Mutating an antibody against a Jeotgalibacillus glutaredoxin family protein

A lysine just past a greasy loop was the most distinctive residue of this site, offering both a positive charge and a long hydrocarbon stem. It belonged to the target, a glutaredoxin family protein from Jeotgalibacillus, and the binder was an antibody Fv. All structures and outcomes here were computed, and none came from an assay.

Target sequence: MKLTLYTRPTCSDCQQAKKYLKEESIPYTEIDLSNQPDKEGELRAVTGTGIVPAFVFSKQLFFGIKVKRDVYIGFERNEAAVRKLSQAIKSG

Starting Fv: VH: QVQLVESGGGVVQPGRSLRLSCAASGFTFSVYNMHWVRQTTGKGLEWVAIINYDGNSQYYADSVKGRLTISRDNSKNTLYLQMNSLRVEDTALYYCARAFFEPNSDFMYLDIWGQGTMVTVSS VL: DIQMTQSPSTLSASVGDRVTITCRASQSINDELAWYQQKPGKAPNLLIYKASTLQSGVPSRFSGSGSGTEFTLTISSLQPDDFATYYCQQDYRPHTFGQGTRVEIK

Predicted starting complex, target first:
């Protein structure tokens, strides 16, 4: 399972998200949306919205051709779920 | 506007090769799994191949395994089907199709289709 | 492979009729079934996914039901735009389509 985090430089909830992930040594890919129109399109395609921070937990199934994406918008509002899934990445 | 446009079809003899292309526009191609599906009057719709969004995994119908190869170039928003050792039974209209997704689901239902490119294999 | 068998192969109906098409899987596929509509000379369109969920923009006269091995597409009151061929497709183990059901004018 992999974590992708979409962020903006002016987003305080994004800073809290990155702080948590760094402190807990959670492996993740950050996509900073500043001045990246193609990445804005990606965010909207994957999450359905332009709101950050967006947590995308991706799991590949069936020889890697099926993909399951669990999406959480906002760190503070989804903290329990994000913490649970992030710790599952470390253990597994 | 979301669009898929297939090309590269034609009339060829058995044993020859063709390369089909599918140009994608109006959506973020690199996050979608992509499919080839073919159609004949006798068999209707027949799934051919799947490639995952990053291009690292592929899966084929048994009838085409070893002869057809699916690939993609995300920098060019293009899906490909390399068709080798063509047989008469490969004669079909070939569609490319996009699998949409929803949160917390792994399904691959095909929400966007091209109009198809015709491949005819005959002596 | 999971085989998908549709019935009938061809169906003749009039505008306003209730139309029912069935799809049987050779093994349980839970709810992992889609229905597609295809008009002559055009690409297929997704109508229903997860057995019963209507795709956005699909008229409410279309409905899907079933789970396991038996699935039904229903058109409650057939319209002129509904004369087409309908395919089911299982997504449990990618992928197989039914052989199609052509709905024709009576």
């Amino acid at each position: 399972m992999k974590l992708t985090l979409y962020t903006r430089p002016t987003c305080s909830d994004c800073q809290q998200a990155k702080k948590y992930l760094k402190e807990e040594s959670i492996p993740y890919t950050e996509i900073d949306l500043s001045n990246q129109p193609d990445k804005e399109g990606e965010l909207r395609a994957v999450t359905g919205t332009g709101i950050v921070p967006a947590f995308v937990f991706s799991k590949q199934l069936f020889f890697g051709i099926k993909v399951k994406r669990d999406v959480y918008i906002g760190f503070e509002r989804n903290e329990a779920a994000v913490r649970k899934l992030s710790q599952a990445i470390k253990s597994g | 506007q979301v669009q898929l446009v297939e090309s590269g079809g034609g009339v060829v003899q058995p044993g020859r090769s063709l390369r089909l292309s599918c140009a994608a526009s109006g959506f973020t191609f690199s996050v979608y799994n992509m499919h080839w599906v073919r159609q004949t009057t006798g068999k209707g719709l027949e799934w051919v191949a799947i490639i995952n969004y990053d291009g690292n995994s592929q899966y084929y119908a048994d009838s085409v395994k070893g002869r057809l190869t699916i690939s993609r170039d995300n920098s060019k928003n293009t899906l490909y089907l390399q068709m080798n050792s063509l047989r008469v039974e490969d004669t079909a209209l070939y569609y490319c199709a996009r699998a949409f997704f929803e949160p917390n689901s792994d399904f691959m239902y095909l929400d966007i289709w091209g109009q198809g490119t015709m491949v005819t294999v005959s002596s | 492979d999971i085989q998908m068998t549709q019935s009938p192969s061809t169906l003749s109906a009039s505008v306003g009729d209730r139309v029912t098409i069935t799809c049987r899987a050779s093994q349980s596929i839970n709810d992992e079934l889609a229905w597609y509509q295809q008009k002559p000379g055009k690409a297929p369109n997704l109508l229903i996914y997860k057995a019963s969920t209507l795709q956005s923009g699909v008229p409410s006269r279309f409905s899907g039901s079933g789970s396991g091995t038996e699935f039904t597409l229903t058109i409650s009151s057939l319209q002129p735009d509904d004369f087409a061929t309908y395919y089911c497709q299982q997504d449990y183990r990618p992928h197989t389509f039914g052989q199609g059901t052509r709905v024709e004018i009576k």

H: and L: mark the antibody's heavy and light chains, and residues without a prefix are the target's. Numbering is sequential along each chain, not an antibody scheme.

In the starting model, that lysine, Lys66, met L:Glu32 and L:Asp91. CDR-H2 covered Phe62 to Ile65 and Val67, CDR-H3 followed the strand toward Arg69, and CDR-H1 lay against the helix bearing Glu42 and Val46. Each step was made on the baseline, meaning the best design so far, and compared with it.

Step 1 changed H:Asn104 to Thr in CDR-H3 and gave a far poorer predicted binder. The asparagine had formed a backbone-to-backbone hydrogen bond with Arg69, and the mutant could not be placed reliably on the target. Threonine has the same backbone groups, so its branched side chain may have disturbed the loop shape that presented them.

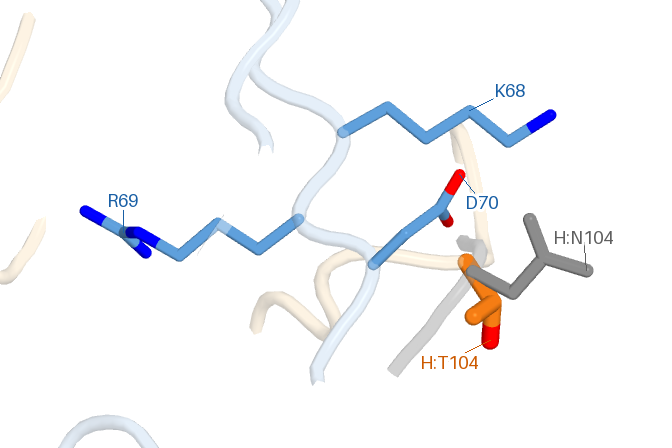
H:Asn104 to Thr, with the old side chain gray, the new one orange, and target Lys68, Arg69 and Asp70 blue. Each close-up shows one of several predicted models, with close polar atoms joined by dashes; the description keeps to bonds found in a majority of the models.

Step 2, H:Phe101 to Leu in CDR-H3, was expected to reduce affinity. Leucine still rested against Ala45, Val46 and Arg69, though perhaps less snugly than the broad aromatic ring. Elsewhere, H:Asn33 lost its hydrogen bond to the Ile65 backbone and H:Tyr59 came off Phe62.

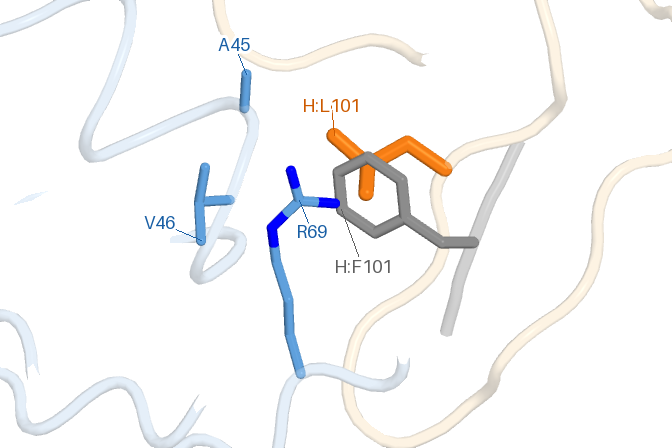
H:Phe101 to Leu beside target Ala45, Val46 and Arg69.

In step 3, H:Tyr59 to Ser in CDR-H2, the predicted effect was strongly negative. The tyrosine had lain against Phe62 and Ile65, and with serine no convincing complex emerged. A small polar side chain was probably a poor partner for that hydrophobic surface.

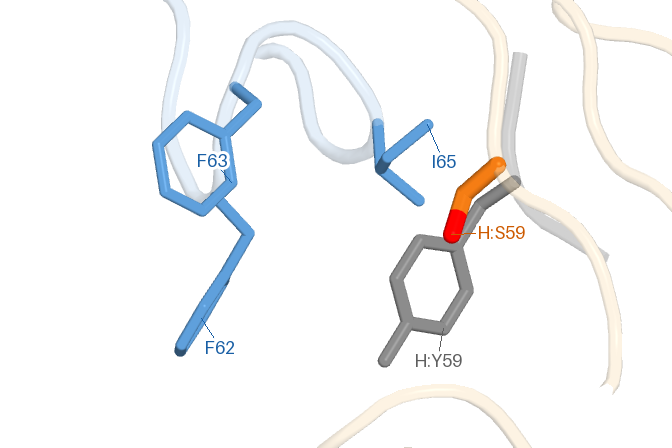
H:Tyr59 to Ser near target Phe62, Phe63 and Ile65.

Step 4 combined H:Ser57 to Gly in CDR-H2 with H:Asp106 to Ile in CDR-H3, producing a much poorer predicted binder. The serine had hydrogen-bonded to the Phe63 backbone and touched Gly64 and Ile65, while the aspartate had leaned on Leu61 and Lys68. The mutant's placement was uncertain. Either a looser loop or the loss of negative charge near the target's lysines could have been responsible.

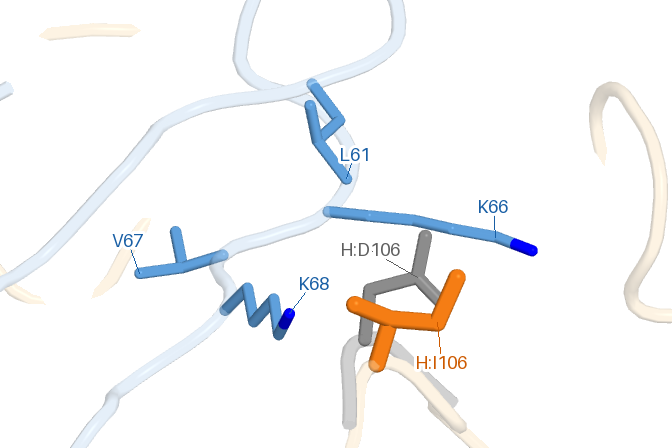
H:Asp106 to Ile among target Leu61, Lys66, Val67 and Lys68.

Step 5 paired H:Tyr59 to Phe with H:Ser105 to Tyr in CDR-H3, and was expected to reduce affinity sharply. The first mutation preserved the ring that had met Phe62 and Ile65, while the second put a bulky group where serine had only grazed Val67, Lys68 and Arg69. No dependable binding mode was found. Crowding along the strand was plausible, but the missing hydroxyl at H:59 could not be excluded.

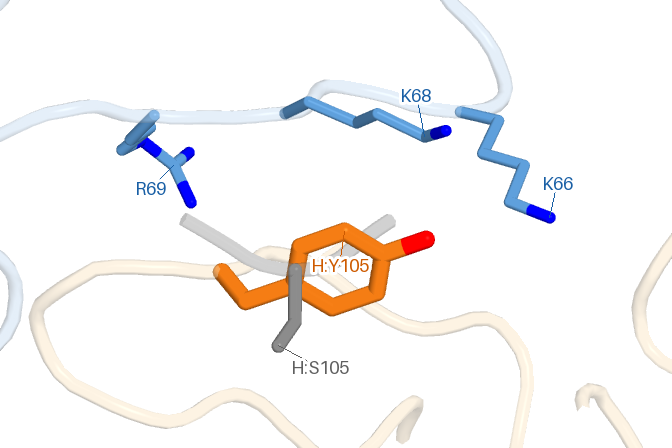
H:Ser105 to Tyr alongside target Lys66, Lys68 and Arg69.

Step 6 changed H:Met108 to Asn in CDR-H3 and gave a better predicted binder. Methionine had rested on Lys66, whereas asparagine hydrogen-bonded to the Ile65 backbone, suggesting that a short amide suited this exposed main chain. H:Asn33 gave up its own bond to Ile65, and H:Asp106 lost contact with Leu61. In exchange, H:Ser30 gained a hydrogen bond to Glu42, H:Val31 reached Ala45, and H:Tyr53 settled against Arg69. This design replaced the starting Fv as the baseline.

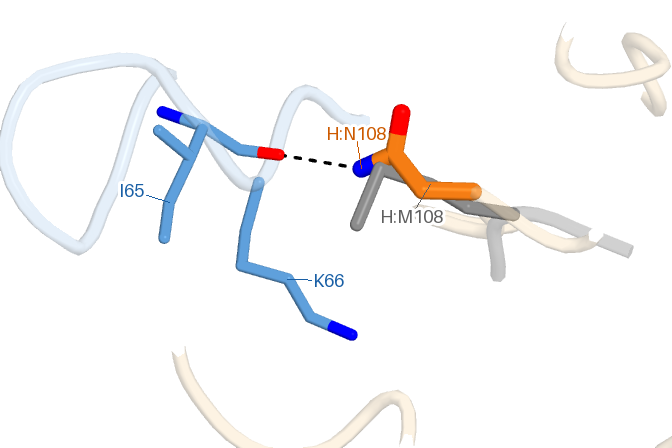
H:Met108 to Asn next to target Ile65 and Lys66.

Step 7 made two mutations in CDR-H2, H:Ile50 to Arg and H:Asn52 to Lys, and the predicted effect was severely negative. The isoleucine had contacted Ile65, and in this baseline the asparagine only brushed Gln60, Gly64 and Val67. The mutant had no trustworthy position on the target. Long cationic side chains probably fitted badly on a largely nonpolar patch flanked by lysines, although neither was tested alone.

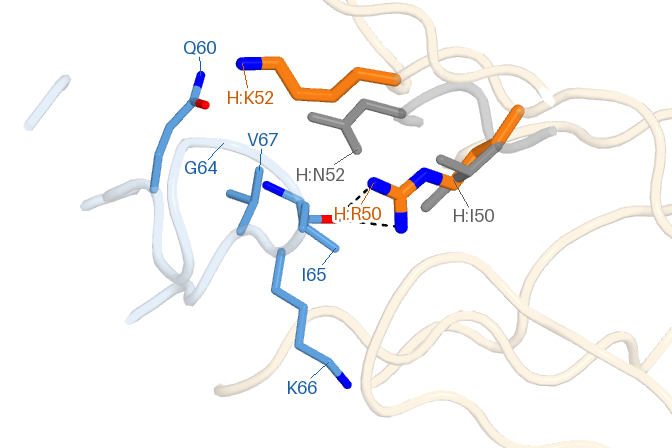
H:Ile50 to Arg and H:Asn52 to Lys facing target Gln60 and Gly64 through Val67.

With H:Ser105 to Pro, step 8 yielded a far poorer predicted binder. The serine's faint contacts with Val67, Lys68 and Arg69 did not explain why the complex became so uncertain. Proline restricts the backbone and removes its amide hydrogen, which may have distorted the loop right beside the bond between H:Asn104 and Arg69.

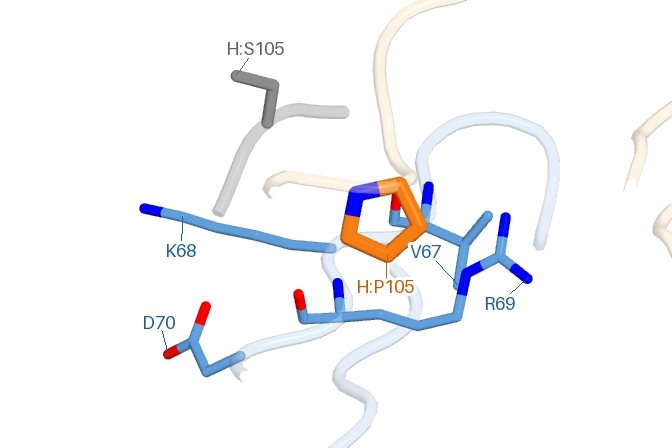
H:Ser105 to Pro along target Val67 through Asp70.

Step 9, H:Asn33 to Gly in CDR-H1, was expected to reduce affinity greatly. By then the asparagine hardly reached Ile65, yet without it the Fv could not be positioned with confidence. Direct contact did not account for that, so the residue may have been supporting the shape of the binding loops.

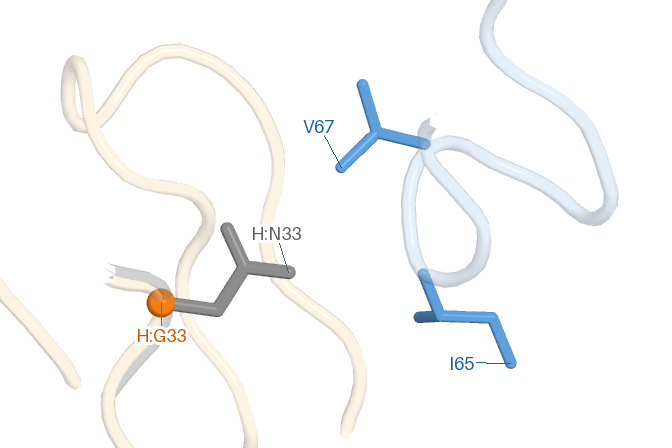
H:Asn33 to Gly near target Ile65 and Val67.

For step 10, H:Asn104 to Trp, the predicted effect was strongly negative. The baseline asparagine paired its backbone with Arg69 and also lay against Asp70, while tryptophan left the binding mode unresolved. Together with the threonine result, this suggested that the pairing depended on a compact, accommodating residue, even though the hydrogen bond itself used only main-chain atoms.

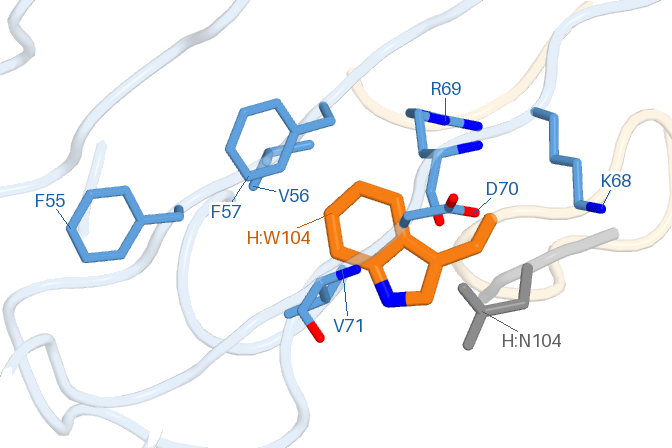
H:Asn104 to Trp with target Phe55 through Phe57 and Lys68 through Val71.

Step 11 made two mutations in CDR-H2, H:Asn52 to Val and H:Tyr59 to Pro, which together were expected to enhance affinity. Valine packed against Val67, which asparagine had merely skimmed. Proline kept the tyrosine's contact with Ile65 but not the one it had by then with Phe63. Around them, H:Tyr53 gained a hydrogen bond to Ser58, H:Asp54 formed a salt bridge with Lys2, and H:Ser57 traded packing on Gly64 for a bond to its backbone, while H:Ile50 left Ile65.

Compact nonpolar side chains may have let the loop sit more favorably while still covering Ile65, something serine at H:59 was less equipped to do. Neither mutation could be credited alone, and both joined H:Asn108 in the baseline.

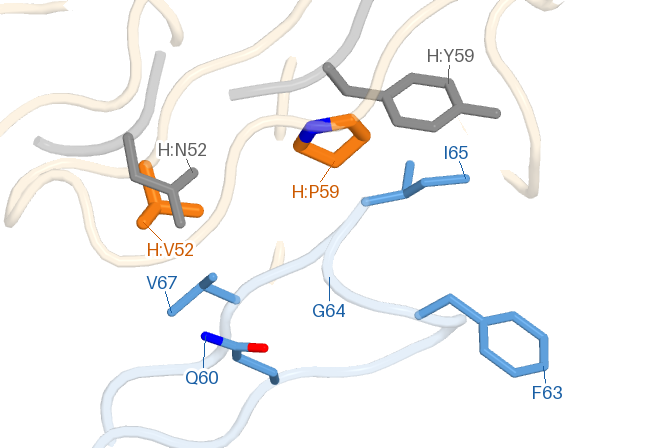
H:Asn52 to Val and H:Tyr59 to Pro by target Gln60, Phe63, Gly64, Ile65 and Val67.

Step 12 coupled H:Asn33 to Leu with H:Phe101 to Asp, and the result was a much poorer predicted binder. The asparagine had been at the fringe of Val67 and Arg69, and the phenylalanine had covered Val46 and Arg69. No reliable complex was obtained. Aspartate might seem a natural partner for arginine, but it would also put a charge against Val46. The change at H:33 could equally have done the damage.

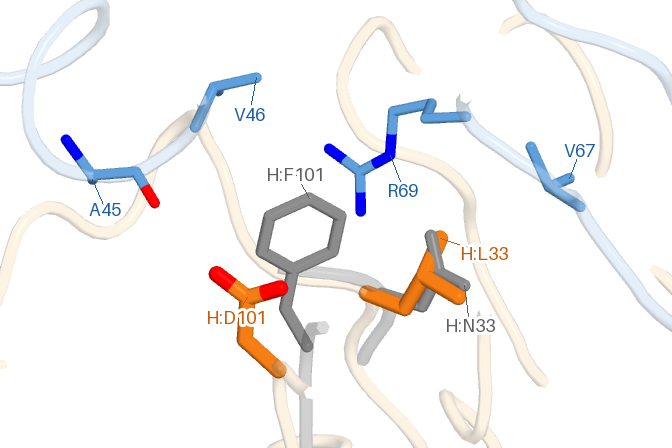
H:Asn33 to Leu and H:Phe101 to Asp near target Ala45, Val46, Val67 and Arg69.

Step 13, reverting H:Val52 to Asn and changing H:Tyr53 to Asp, had a large negative predicted effect. Both baseline residues had pressed on Val67, and the tyrosine had also bonded to Ser58 and lain against Arg69. The mutant's contacts could not be assigned. Two short polar residues probably left Val67 without a hydrophobic partner, though their shares of the loss were unknown.

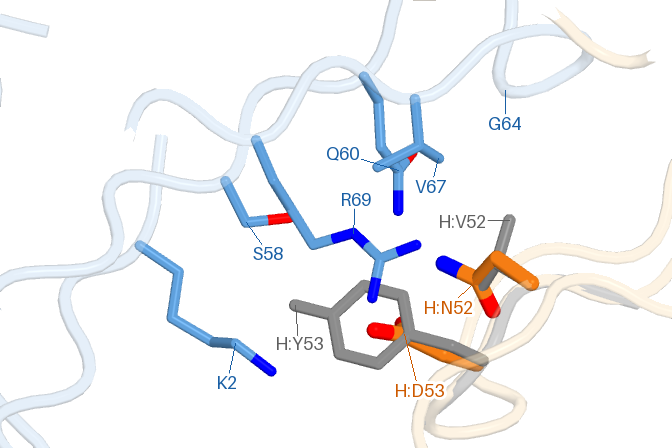
H:Val52 to Asn and H:Tyr53 to Asp around target Ser58, Gln60, Val67 and Arg69.

Step 14, H:Ser57 to Ala, left predicted affinity about unchanged. Alanine lost the hydrogen bond to the Gly64 backbone and made only glancing contact with Gln60, Phe63 and Gly64. Among the shifts elsewhere, H:Ile50 returned to Ile65 and H:Val52 reached Gly64, which may have compensated. The baseline kept its serine.

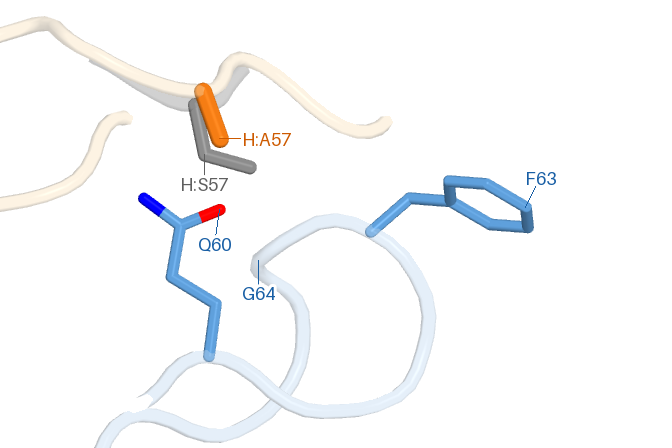
H:Ser57 to Ala beside target Gln60, Phe63 and Gly64.

In step 15, H:Thr28 to Val in CDR-H1, the predicted effect was positive. Threonine had sat against Glu42 and Ala45, and valine held those contacts while extending to Gly41. H:Ser57 also regained its packing on Gly64. Swapping a hydroxyl for a methyl kept the shape and probably suited the nonpolar surface of this helix face. The mutation was carried into the baseline.

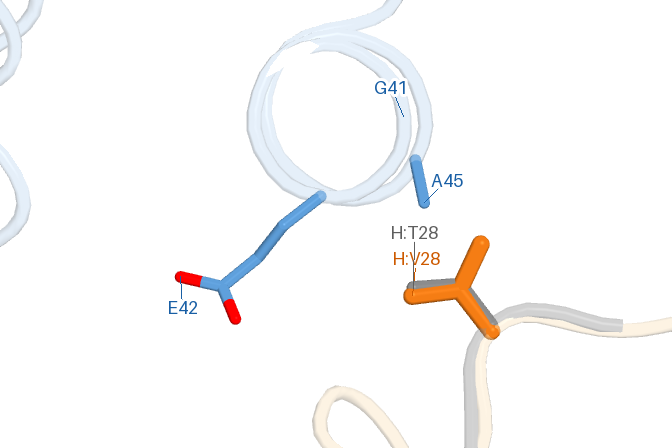
H:Thr28 to Val beside target Gly41, Glu42 and Ala45.

Step 16 combined H:Tyr53 to Asp with L:Tyr92 to Ser in CDR-L3, and was expected to reduce affinity substantially. H:Tyr53 had engaged Ser58, Val67 and Arg69, whereas L:Tyr92 had scarcely met Phe62 and Lys66. The mutant found no credible fit. Both variants carrying H:Asp53 had now fared badly, which cast suspicion on losing that ring, but each had included a second mutation.

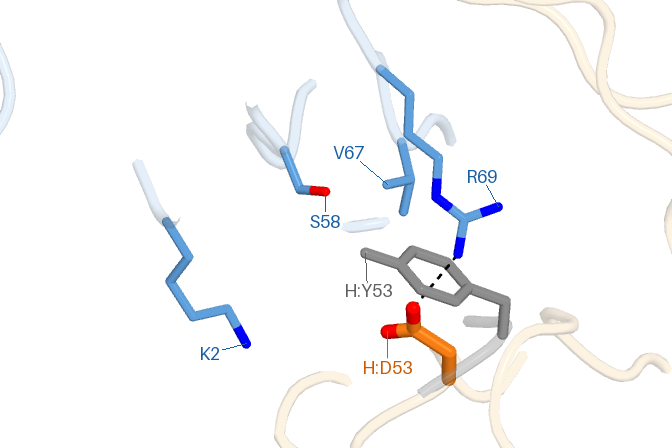
H:Tyr53 to Asp among target Lys2, Ser58, Val67 and Arg69.

Step 17 changed L:Asp91 to Leu in CDR-L3 and gave a far poorer predicted binder. Leucine retained the hydrogen bond from its backbone to Lys66 but could not make the aspartate's salt bridge. Farther away, H:Val31 lost Ala45, and H:Ser57 lost both its bond and its packing with Gly64. The likeliest reading was that Lys66 needed a countercharge here, and a backbone bond alone was not enough.

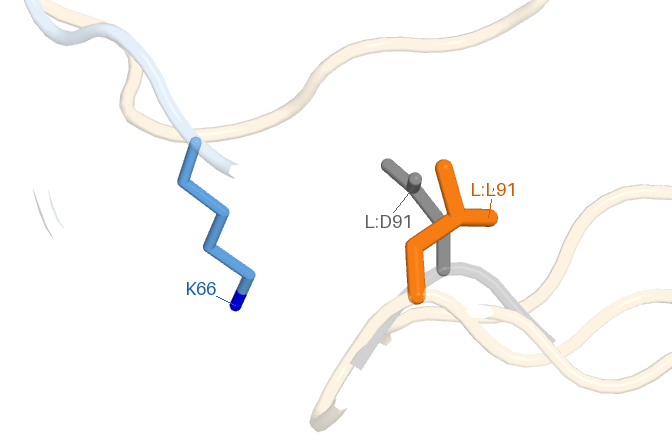
L:Asp91 to Leu next to target Lys66.

The best design overall was the baseline from step 15, a far better predicted binder than the start, with a confidently modelled interface. It carried H:Thr28 to Val, H:Asn52 to Val, H:Tyr59 to Pro and H:Met108 to Asn.

Final Fv: VH: QVQLVESGGGVVQPGRSLRLSCAASGFVFSVYNMHWVRQTTGKGLEWVAIIVYDGNSQPYADSVKGRLTISRDNSKNTLYLQMNSLRVEDTALYYCARAFFEPNSDFNYLDIWGQGTMVTVSS VL: DIQMTQSPSTLSASVGDRVTITCRASQSINDELAWYQQKPGKAPNLLIYKASTLQSGVPSRFSGSGSGTEFTLTISSLQPDDFATYYCQQDYRPHTFGQGTRVEIK

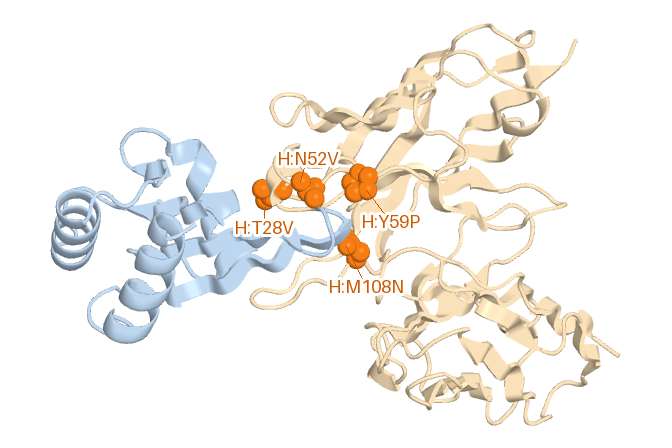
The whole final complex, with the target pale blue, the binder pale orange, and side chains that differ from the start as orange spheres.

For this target, the predictions favored acidic side chains around Lys66, supplied by L:Glu32, L:Asp91 and H:Asp106, with the clearest evidence at L:Asp91. Along the strand they favored asparagines, with H:Asn108 bonding to the Ile65 backbone and H:Asn104 to the backbones of Arg69 and Val71. They also favored keeping aromatic rings against Arg69, where H:Phe101 additionally covered Val46 and H:Tyr53 reached Val67 and Ser58.

On the hydrophobic patches, the preferred residues were compact and nonpolar: H:Val28 on the helix and, as a pair, H:Val52 on Val67 and H:Pro59 on Ile65. H:Ser30 and H:Asp54 added polar links to Glu42 and Lys2, while H:57 accepted serine or alanine.

The predictions argued against a branched or bulky residue at H:104, proline at H:105, glycine at H:33, serine at H:59, and leucine at H:101 or L:91. Less directly, through paired mutations, they also argued against new charges facing Val46, Ile65 and Val67. Even positions with little direct contact, such as H:Asn33 and H:Ser105, were predicted to be better left as they were.